The nanobody in this run covers a surface of the phosphocarrier protein HPr from Peptacetobacter hiranonis that spans several strands, a short helix and the adjoining loops. All structures and changes in binding described here are computational predictions, not measurements.

HPr target: MITKDIVVNTIGGIHVGIAVRIKTIIQNREERVFIKYNSEVVNCKNVLKVVALNIMHGQMITLMVDGINEEEVLEKIEKIIT

Starting nanobody: QVKLQQSGGGLVQPGGSLRLSCAASESILRTYDFGWYRQAPGNQRELVATILSSGNTAYADSVKGRFTISRDNAKNTVYLQMNNLEPGDTAVYYCNLERVTWRGGEDDYWGQGTQVTVSS

Co-folded model of the target and the binder:
């Protein structure tokens, strides 16, 4: 498992559109992806739970990726949210 | 071990209301995220409403404005208030508790399911 602190730079933060793009990257992969924010940790397979985190532009999250291609998956997701 | 007991489903006419309940066997609502899922025949199970341990909520577009998730920590119970029901809301509804740990451990529990049928 690797983790990285990322400042969210998408307009409107991590809204449903961003959450769906993240799920699209991971839905056919073996890697597990989590977002940690304000003492909450959610699995990114659950689009609505990611939206419920209410992450705004400029806020910092911890992205957590676990699996064989964890570095590649982390990089792809970071590009979506920065 | 947590057990979830569901109640409150049934048959209702279009435009009607139902309230689903999901009672947990232990006092853990403050540390788990809750979800209401539904599954119609031939479809995949879909998350329609969630309330995180923080109290934040989110809803699928198909139910937004009609469904309300809530919890009562004193009763260890989560509710789904369903208003203005449509035939498309016909499904088996499942409650789910989930916790993801700081190390990426995952822990979840499912209720037994309750049938909701919206028909004339």
């Amino acid at each position: 498992m690797i983790t990285k602190d990322i400042v969210v730079n998408t307009i409107g933060g991590i809204h449903v559109g961003i959450a769906v793009r993240i799920k699209t990257i991971i839905q056919n992969r073996e890697e597990r992806v989590f977002i940690k924010y304000n003492s909450e940790v959610v699995n990114c397979k659950n689009v609505l739970k990611v939206v419920a985190l209410n992450i705004m532009h400029g806020q910092m999250i911890t992205l957590m990726v676990d699996g064989i291609n964890e570095e590649e998956v982390l990089e792809k997701i970071e590009k979506i949210i920065t | 071990q947590v057990k979830l007991q569901q109640s409150g489903g049934g048959l209702v006419q279009p435009g009607g209301s139902l309230r689903l309940s999901c009672a947990a066997s232990e006092s853990i609502l403050r540390t788990y995220d809750f979800g209401w899922y539904r599954q119609a025949p031939g479809n995949q199970r879909e998350l329609v409403a969630t309330i995180l341990s923080s109290g934040n909520t989110a809803y699928a577009d198909s139910v937004k404005g009609r469904f309300t998730i809530s919890r009562d920590n004193a009763k260890n119970t989560v509710y789904l208030q369903m208003n203005n029901l449509e035939p498309g809301d016909t499904a088996v509804y499942y409650c789910n508790l989930e916790r993801v740990t700081w190390r990426g451990g995952e822990d979840d529990y499912w209720g037994q399911g309750t049938q909701v049928t919206v028909s004339s």

Residues are numbered sequentially along each chain, without an antibody numbering scheme. Substitutions are always in the nanobody, and each design is built on and compared with the running best, initially the starting sequence.

## Design 1

Trp102→Ser shrinks a CDR3 residue that rests against HPr Lys36. The modelled interface improves, and this becomes the running best. Serine only grazes HPr Lys36, Val41 and Met64, so the contacts offer no clear explanation for the gain.

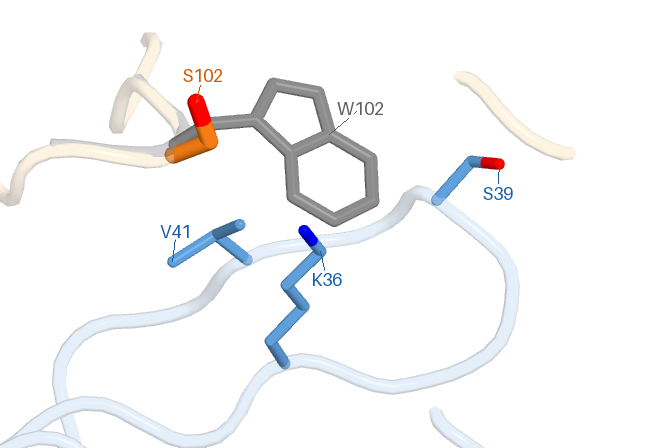
Trp102→Ser near HPr Lys36 and Val41, with the old side chain gray, the new one orange and target residues blue. Throughout, dashed lines are the polar contacts of just the one model drawn; the discussion ignores those that don't recur across predictions.

## Design 2

In CDR2, Leu52→Val shortens a side chain lying against Lys49, Ala52 and Leu53 of the HPr helix. The variant is predicted to bind more weakly and is dropped. Valine touches HPr Glu40 and Ala52 but loses Lys49 and Leu53, probably for lack of reach.

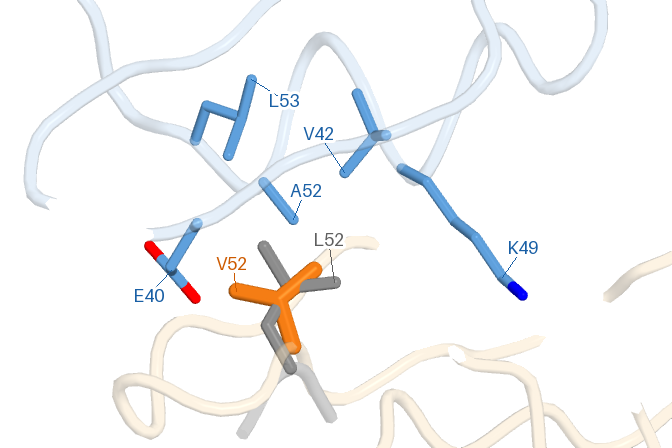
Leu52→Val beside HPr Glu40, Lys49, Ala52 and Leu53.

## Design 3

Ser53→Arg, Arg103→Tyr and Gly104→Ser come together. Ser53 hydrogen-bonds to HPr Glu40, Arg103 brushes HPr Met1 and Met64, and the Gly104 backbone bonds to HPr Arg32. The combination is inferior by the score and is discarded. Tyrosine meets Met1 and the Arg32 bond survives, while the new arginine leans on Glu40 without hydrogen bonds or a salt bridge. No single substitution can be blamed.

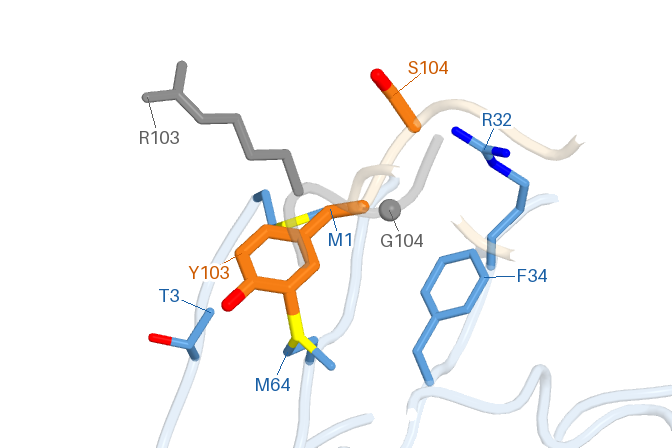
Arg103→Tyr and Gly104→Ser near HPr Met1, Arg32 and Met64.

## Design 4

Leu52→Arg puts a long, charged side chain where leucine meets HPr Lys49, Ala52 and Leu53. It is predicted to destabilize the complex severely and is rejected. No reliable binding arrangement emerges; a positive charge plausibly sits badly beside Lys49 and its nonpolar neighbours.

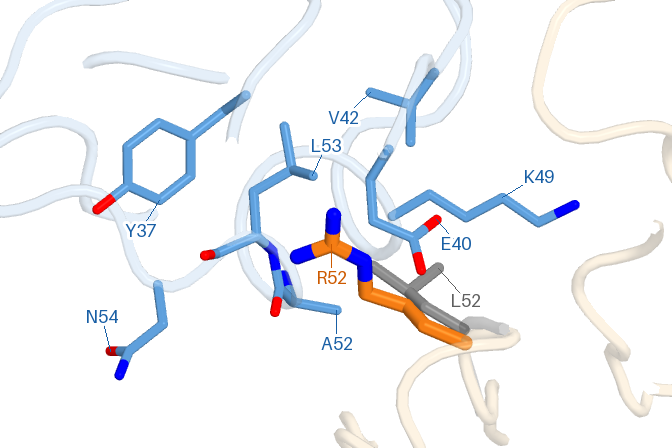
Leu52→Arg overlaid on the earlier design's pose, near HPr Lys49, Ala52 and Leu53.

## Design 5

Ser53→Ala removes the hydroxyl from a CDR2 residue whose side chain and backbone both hydrogen-bond to HPr Glu40. The modelled interface is essentially unchanged in quality, so the running best stands. Alanine hardly reaches Glu40, and nanobody Tyr37 gains a hydrogen bond to HPr Asn46. The Glu40 bonds seem dispensable, perhaps because water can replace them.

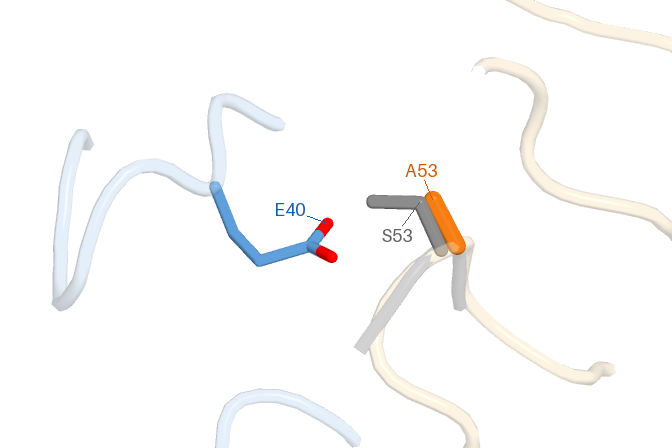
Ser53→Ala beside HPr Glu40.

## Design 6

Val100→Phe enlarges the CDR3 residue seated on Phe34, Val41 and Val42 of the HPr strands. The modelled interface deteriorates, and valine stays. The ring keeps Phe34 and Val41 but trades Val42 for Asn43, while nanobody Glu106 loses its contacts with HPr Phe34 and Asn43. Despite some added packing nearby, the ring may be too bulky here.

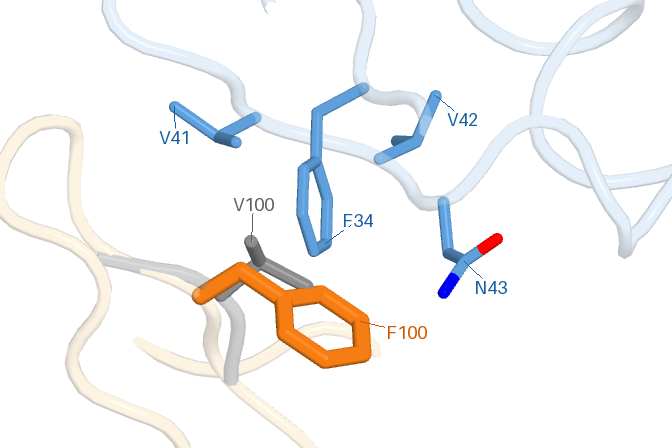
Val100→Phe against HPr Phe34, Val41, Val42 and Asn43.

## Design 7

Ala58→Tyr replaces a CDR2 methyl group tucked against HPr Leu48 and Ala52. This design is far inferior by the score and is set aside. The model cannot place it with confidence, which suggests there is no room for a ring against the helix.

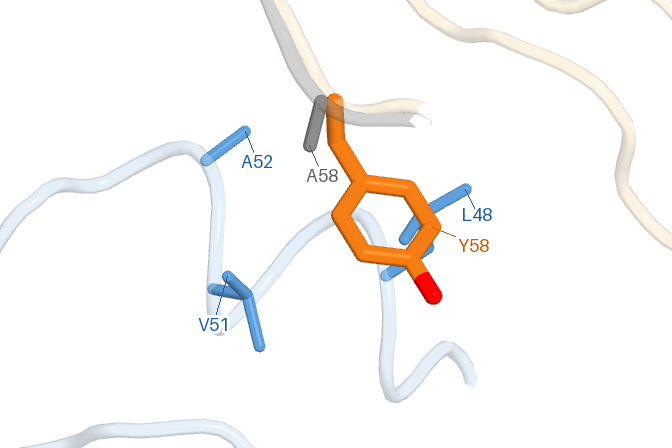
Ala58→Tyr overlaid on the earlier design's pose, near HPr Leu48, Val51 and Ala52.

## Design 8

Thr50→Met lengthens a CDR2 residue in contact with HPr Leu48 and Lys49. Predicted binding is much weaker, so threonine is retained. With no dependable structure to inspect, one can only infer that the longer side chain crowds the helix.

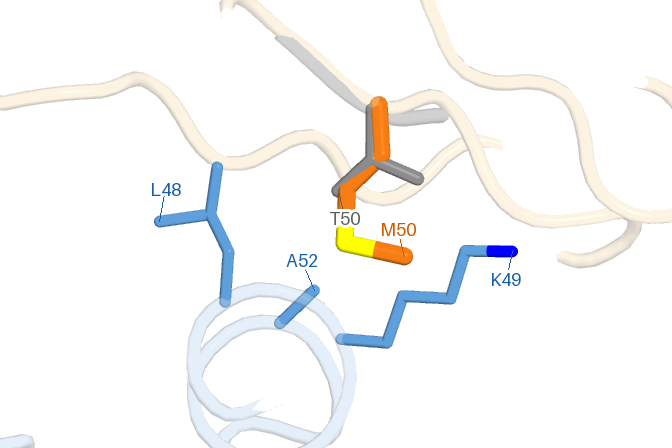
Thr50→Met overlaid on the earlier design's pose, near HPr Leu48, Lys49 and Ala52.

## Design 9

This design combines Ser53→Ala, Val100→Ile and Glu106→Leu. Ser53 bonds to HPr Glu40, and Val100 sits on HPr Phe34, Val41 and Val42. Glu106 forms a salt bridge with HPr Arg32, touches Phe34 and hydrogen-bonds to Asn43. Together the substitutions are predicted to stabilize the complex, and all three enter the running best.

Isoleucine keeps valine's partners and adds Asn43, and nanobody Ser102 gains a hydrogen bond to HPr Lys36. Leu106 makes no lasting contact, and nanobody residues 53 and 54 largely release Glu40. Fuller packing may outweigh the lost polar bonds, though this design alone cannot assign credit.

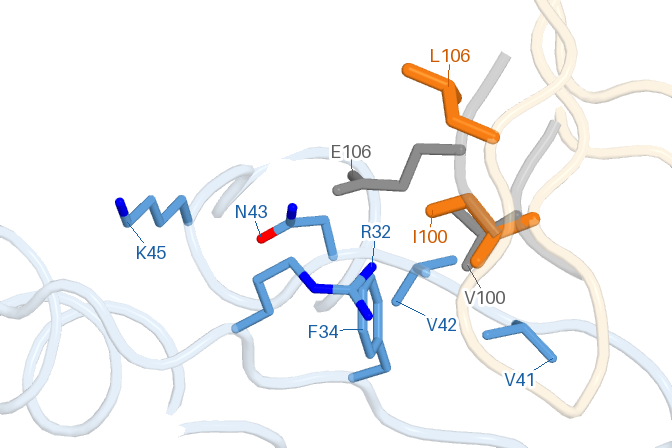
Val100→Ile and Glu106→Leu near HPr Arg32, Phe34, Val41 and Asn43.

## Design 10

Ser54→Asn, Ile100→Val and Ser102→Gly alter, respectively, a faint contact with HPr Glu40, the packing on the HPr strands and the hydrogen bond to HPr Lys36. The modelled interface deteriorates sharply, and none is kept. Asn54 engages Glu40, but valine loses HPr Val42 and Asn43, and glycine loses the Lys36 bond. A looser CDR3 is a plausible cause, although the effects are not separated.

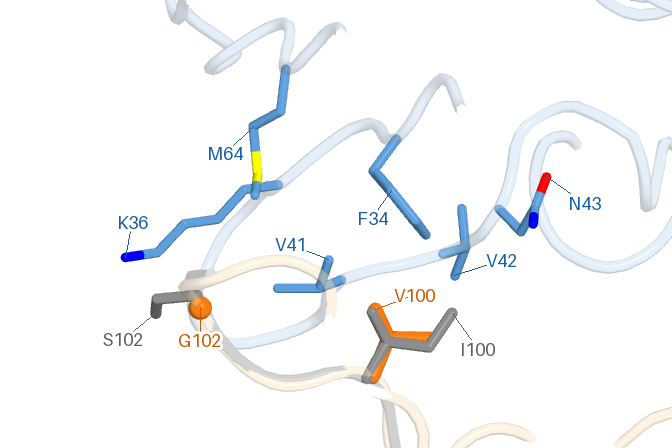
Ile100→Val and Ser102→Gly near HPr Phe34, Lys36, Val41 and Met64.

## Design 11

Leu52→Val is tried on the current running best, where leucine touches HPr Glu40 as well as Lys49, Ala52 and Leu53. The substitution is predicted to destabilize the complex and is not adopted. Valine again loses Lys49 and Leu53, and new contacts from nanobody Asp33 and Ala53 apparently do not compensate.

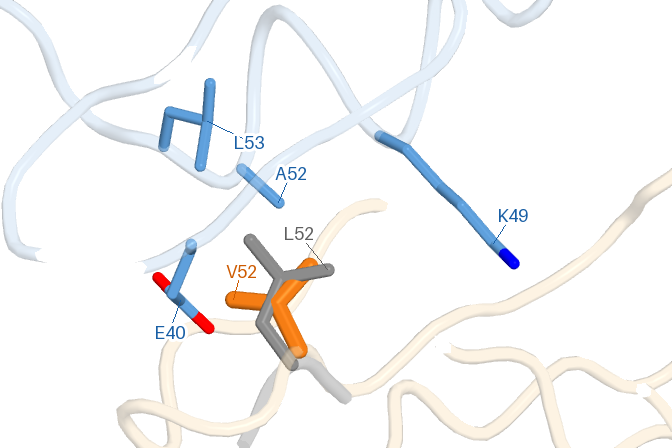
Leu52→Val beside HPr Glu40, Lys49, Ala52 and Leu53.

## Design 12

Ala53→Ser restores the hydroxyl where alanine only skims HPr Glu40. The two designs are about level by the score, and alanine stays. Serine regains a hydrogen bond to Glu40, which again appears to be worth little.

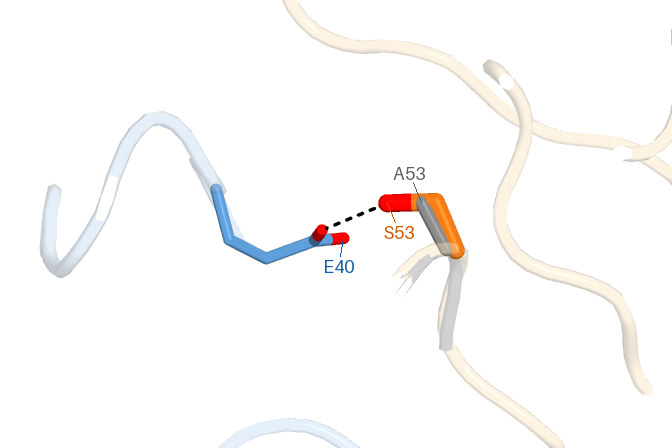
Ala53→Ser beside HPr Glu40.

## Design 13

Ile100→Val, on its own, trims a carbon from the residue covering HPr Phe34, Val41, Val42 and Asn43. The variant is predicted to bind more weakly, so isoleucine remains. Valine holds only Phe34 and Val41, and the bond from nanobody Ser102 to HPr Lys36 disappears. This isolates a benefit of isoleucine, which seems to fill the patch and steady the loop better than either the smaller valine or the bulkier phenylalanine.

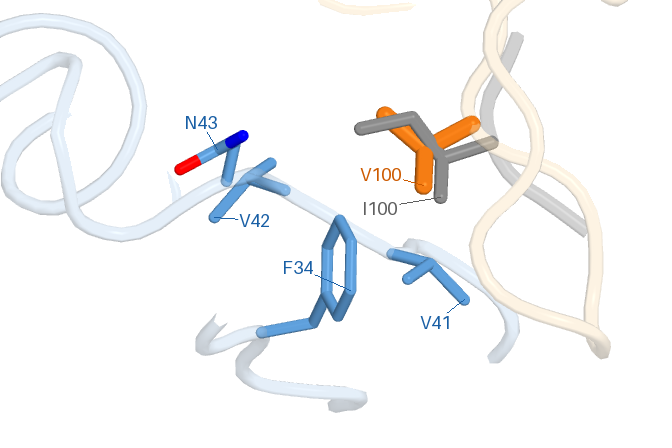
Ile100→Val against HPr Phe34, Val41, Val42 and Asn43.

## Design 14

Asn56→Trp, Glu98→Phe and Thr101→Lys are made at once. Asn56 hydrogen-bonds to the backbone of HPr Ala52, Glu98 forms a salt bridge with HPr Lys49, and Thr101 lightly touches HPr Val41 and Met64. The result is far inferior by the score and is abandoned. No trustworthy complex is predicted. Replacing two polar links to the helix with large rings could explain this, but the individual contributions are unknown.

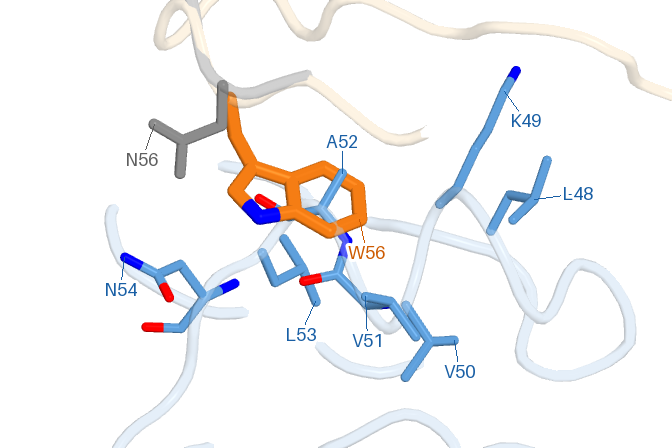
Asn56→Trp overlaid on the earlier design's pose, near HPr Lys49, Ala52 and Leu53.

## Design 15

Phe34→Ser in CDR1 and Asp107→Glu in CDR3 change nanobody residues with no persistent target contact, while Ala53→Ser changes one at the edge of HPr Glu40. Predicted binding is about the same, and the running best is unaltered. Ser53 bonds to Glu40 as before and the other two remain disengaged, consistent with the lack of effect.

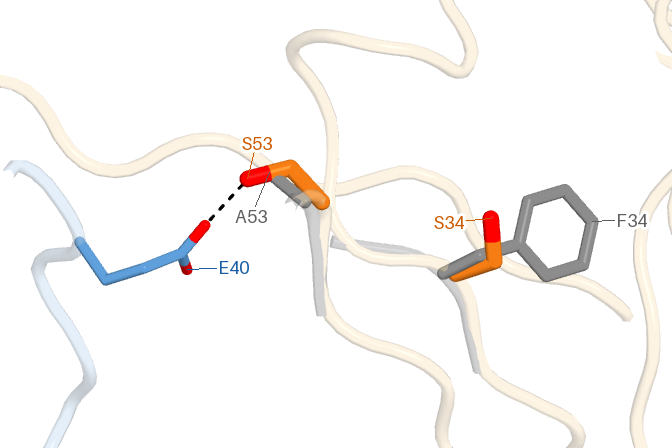
Ala53→Ser and Phe34→Ser in the nanobody, with HPr Glu40.

## Design 16

Arg103→Ser removes a charge from a CDR3 residue in glancing contact with HPr Met1, Arg32 and Met64. The modelled interface neither improves nor deteriorates appreciably, so arginine is left in place. Serine brushes the same residues, suggesting that this side chain contributes little.

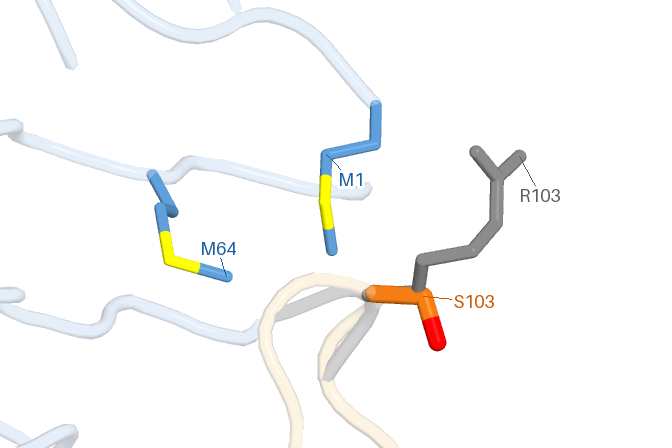
Arg103→Ser near HPr Met1 and Met64.

## Design 17

Ala58→Leu puts a larger aliphatic group where alanine meets HPr Leu48 and Ala52. It is predicted to destabilize the complex greatly and is rejected. As with tyrosine, the model finds no convincing arrangement, so size is probably the obstacle.

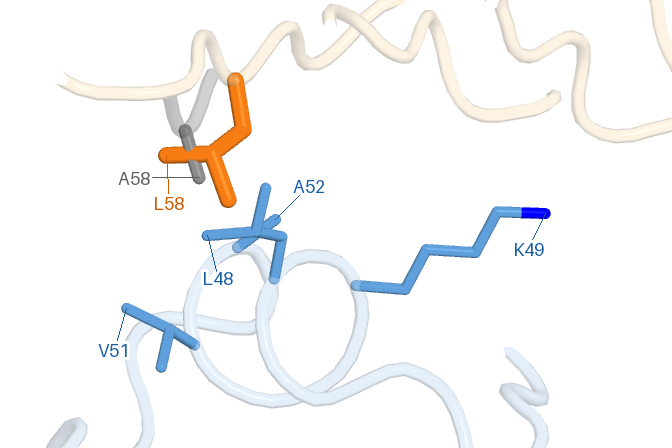
Ala58→Leu near HPr Leu48, Lys49, Val51 and Ala52.

## The resulting nanobody

The overall best is design 9, which carries Ser53→Ala, Val100→Ile, Trp102→Ser and Glu106→Leu. Its interface is modelled with confidence, and it is predicted to bind more tightly than the starting nanobody.

Final nanobody: QVKLQQSGGGLVQPGGSLRLSCAASESILRTYDFGWYRQAPGNQRELVATILASGNTAYADSVKGRFTISRDNAKNTVYLQMNNLEPGDTAVYYCNLERITSRGGLDDYWGQGTQVTVSS

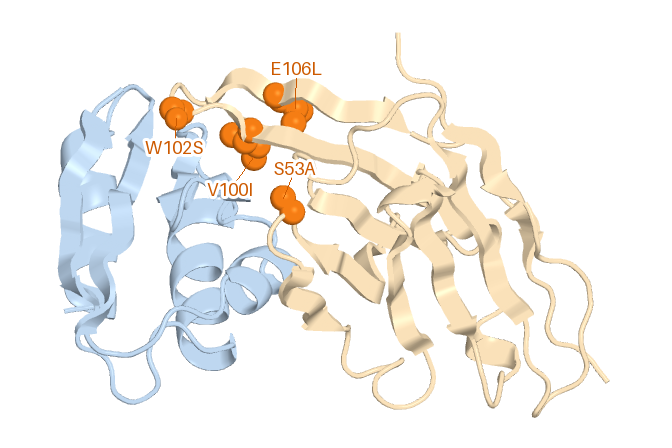
The final complex, with HPr pale blue, the nanobody pale orange and side chains that differ from the start as orange spheres.

## What this surface favors

At the HPr helix, the predictions favor a close fit. Nanobody Leu47, Thr50, Leu52 and Ala58 together cover HPr Leu48, Lys49, Ala52 and Leu53. Position 52 does best with leucine's nonpolar reach, position 50 with compact threonine and position 58 with alanine. Nanobody Asn56 and Glu98 add a hydrogen bond and a salt bridge that seem worth keeping, though neither is tested alone.

On the HPr strands, the predictions favor isoleucine at nanobody position 100, over HPr Phe34, Val41, Val42 and Asn43. Serine is preferred to tryptophan at 102, where it can bond to HPr Lys36. Nanobody position 53 accepts alanine or serine and 103 accepts arginine or serine, while hydrogen bonds to HPr Glu40 and the salt bridge to HPr Arg32 appear optional.

The modelled results argue against added bulk at nanobody positions 50 and 58, a shorter or positively charged side chain at 52, and valine or phenylalanine in place of Ile100.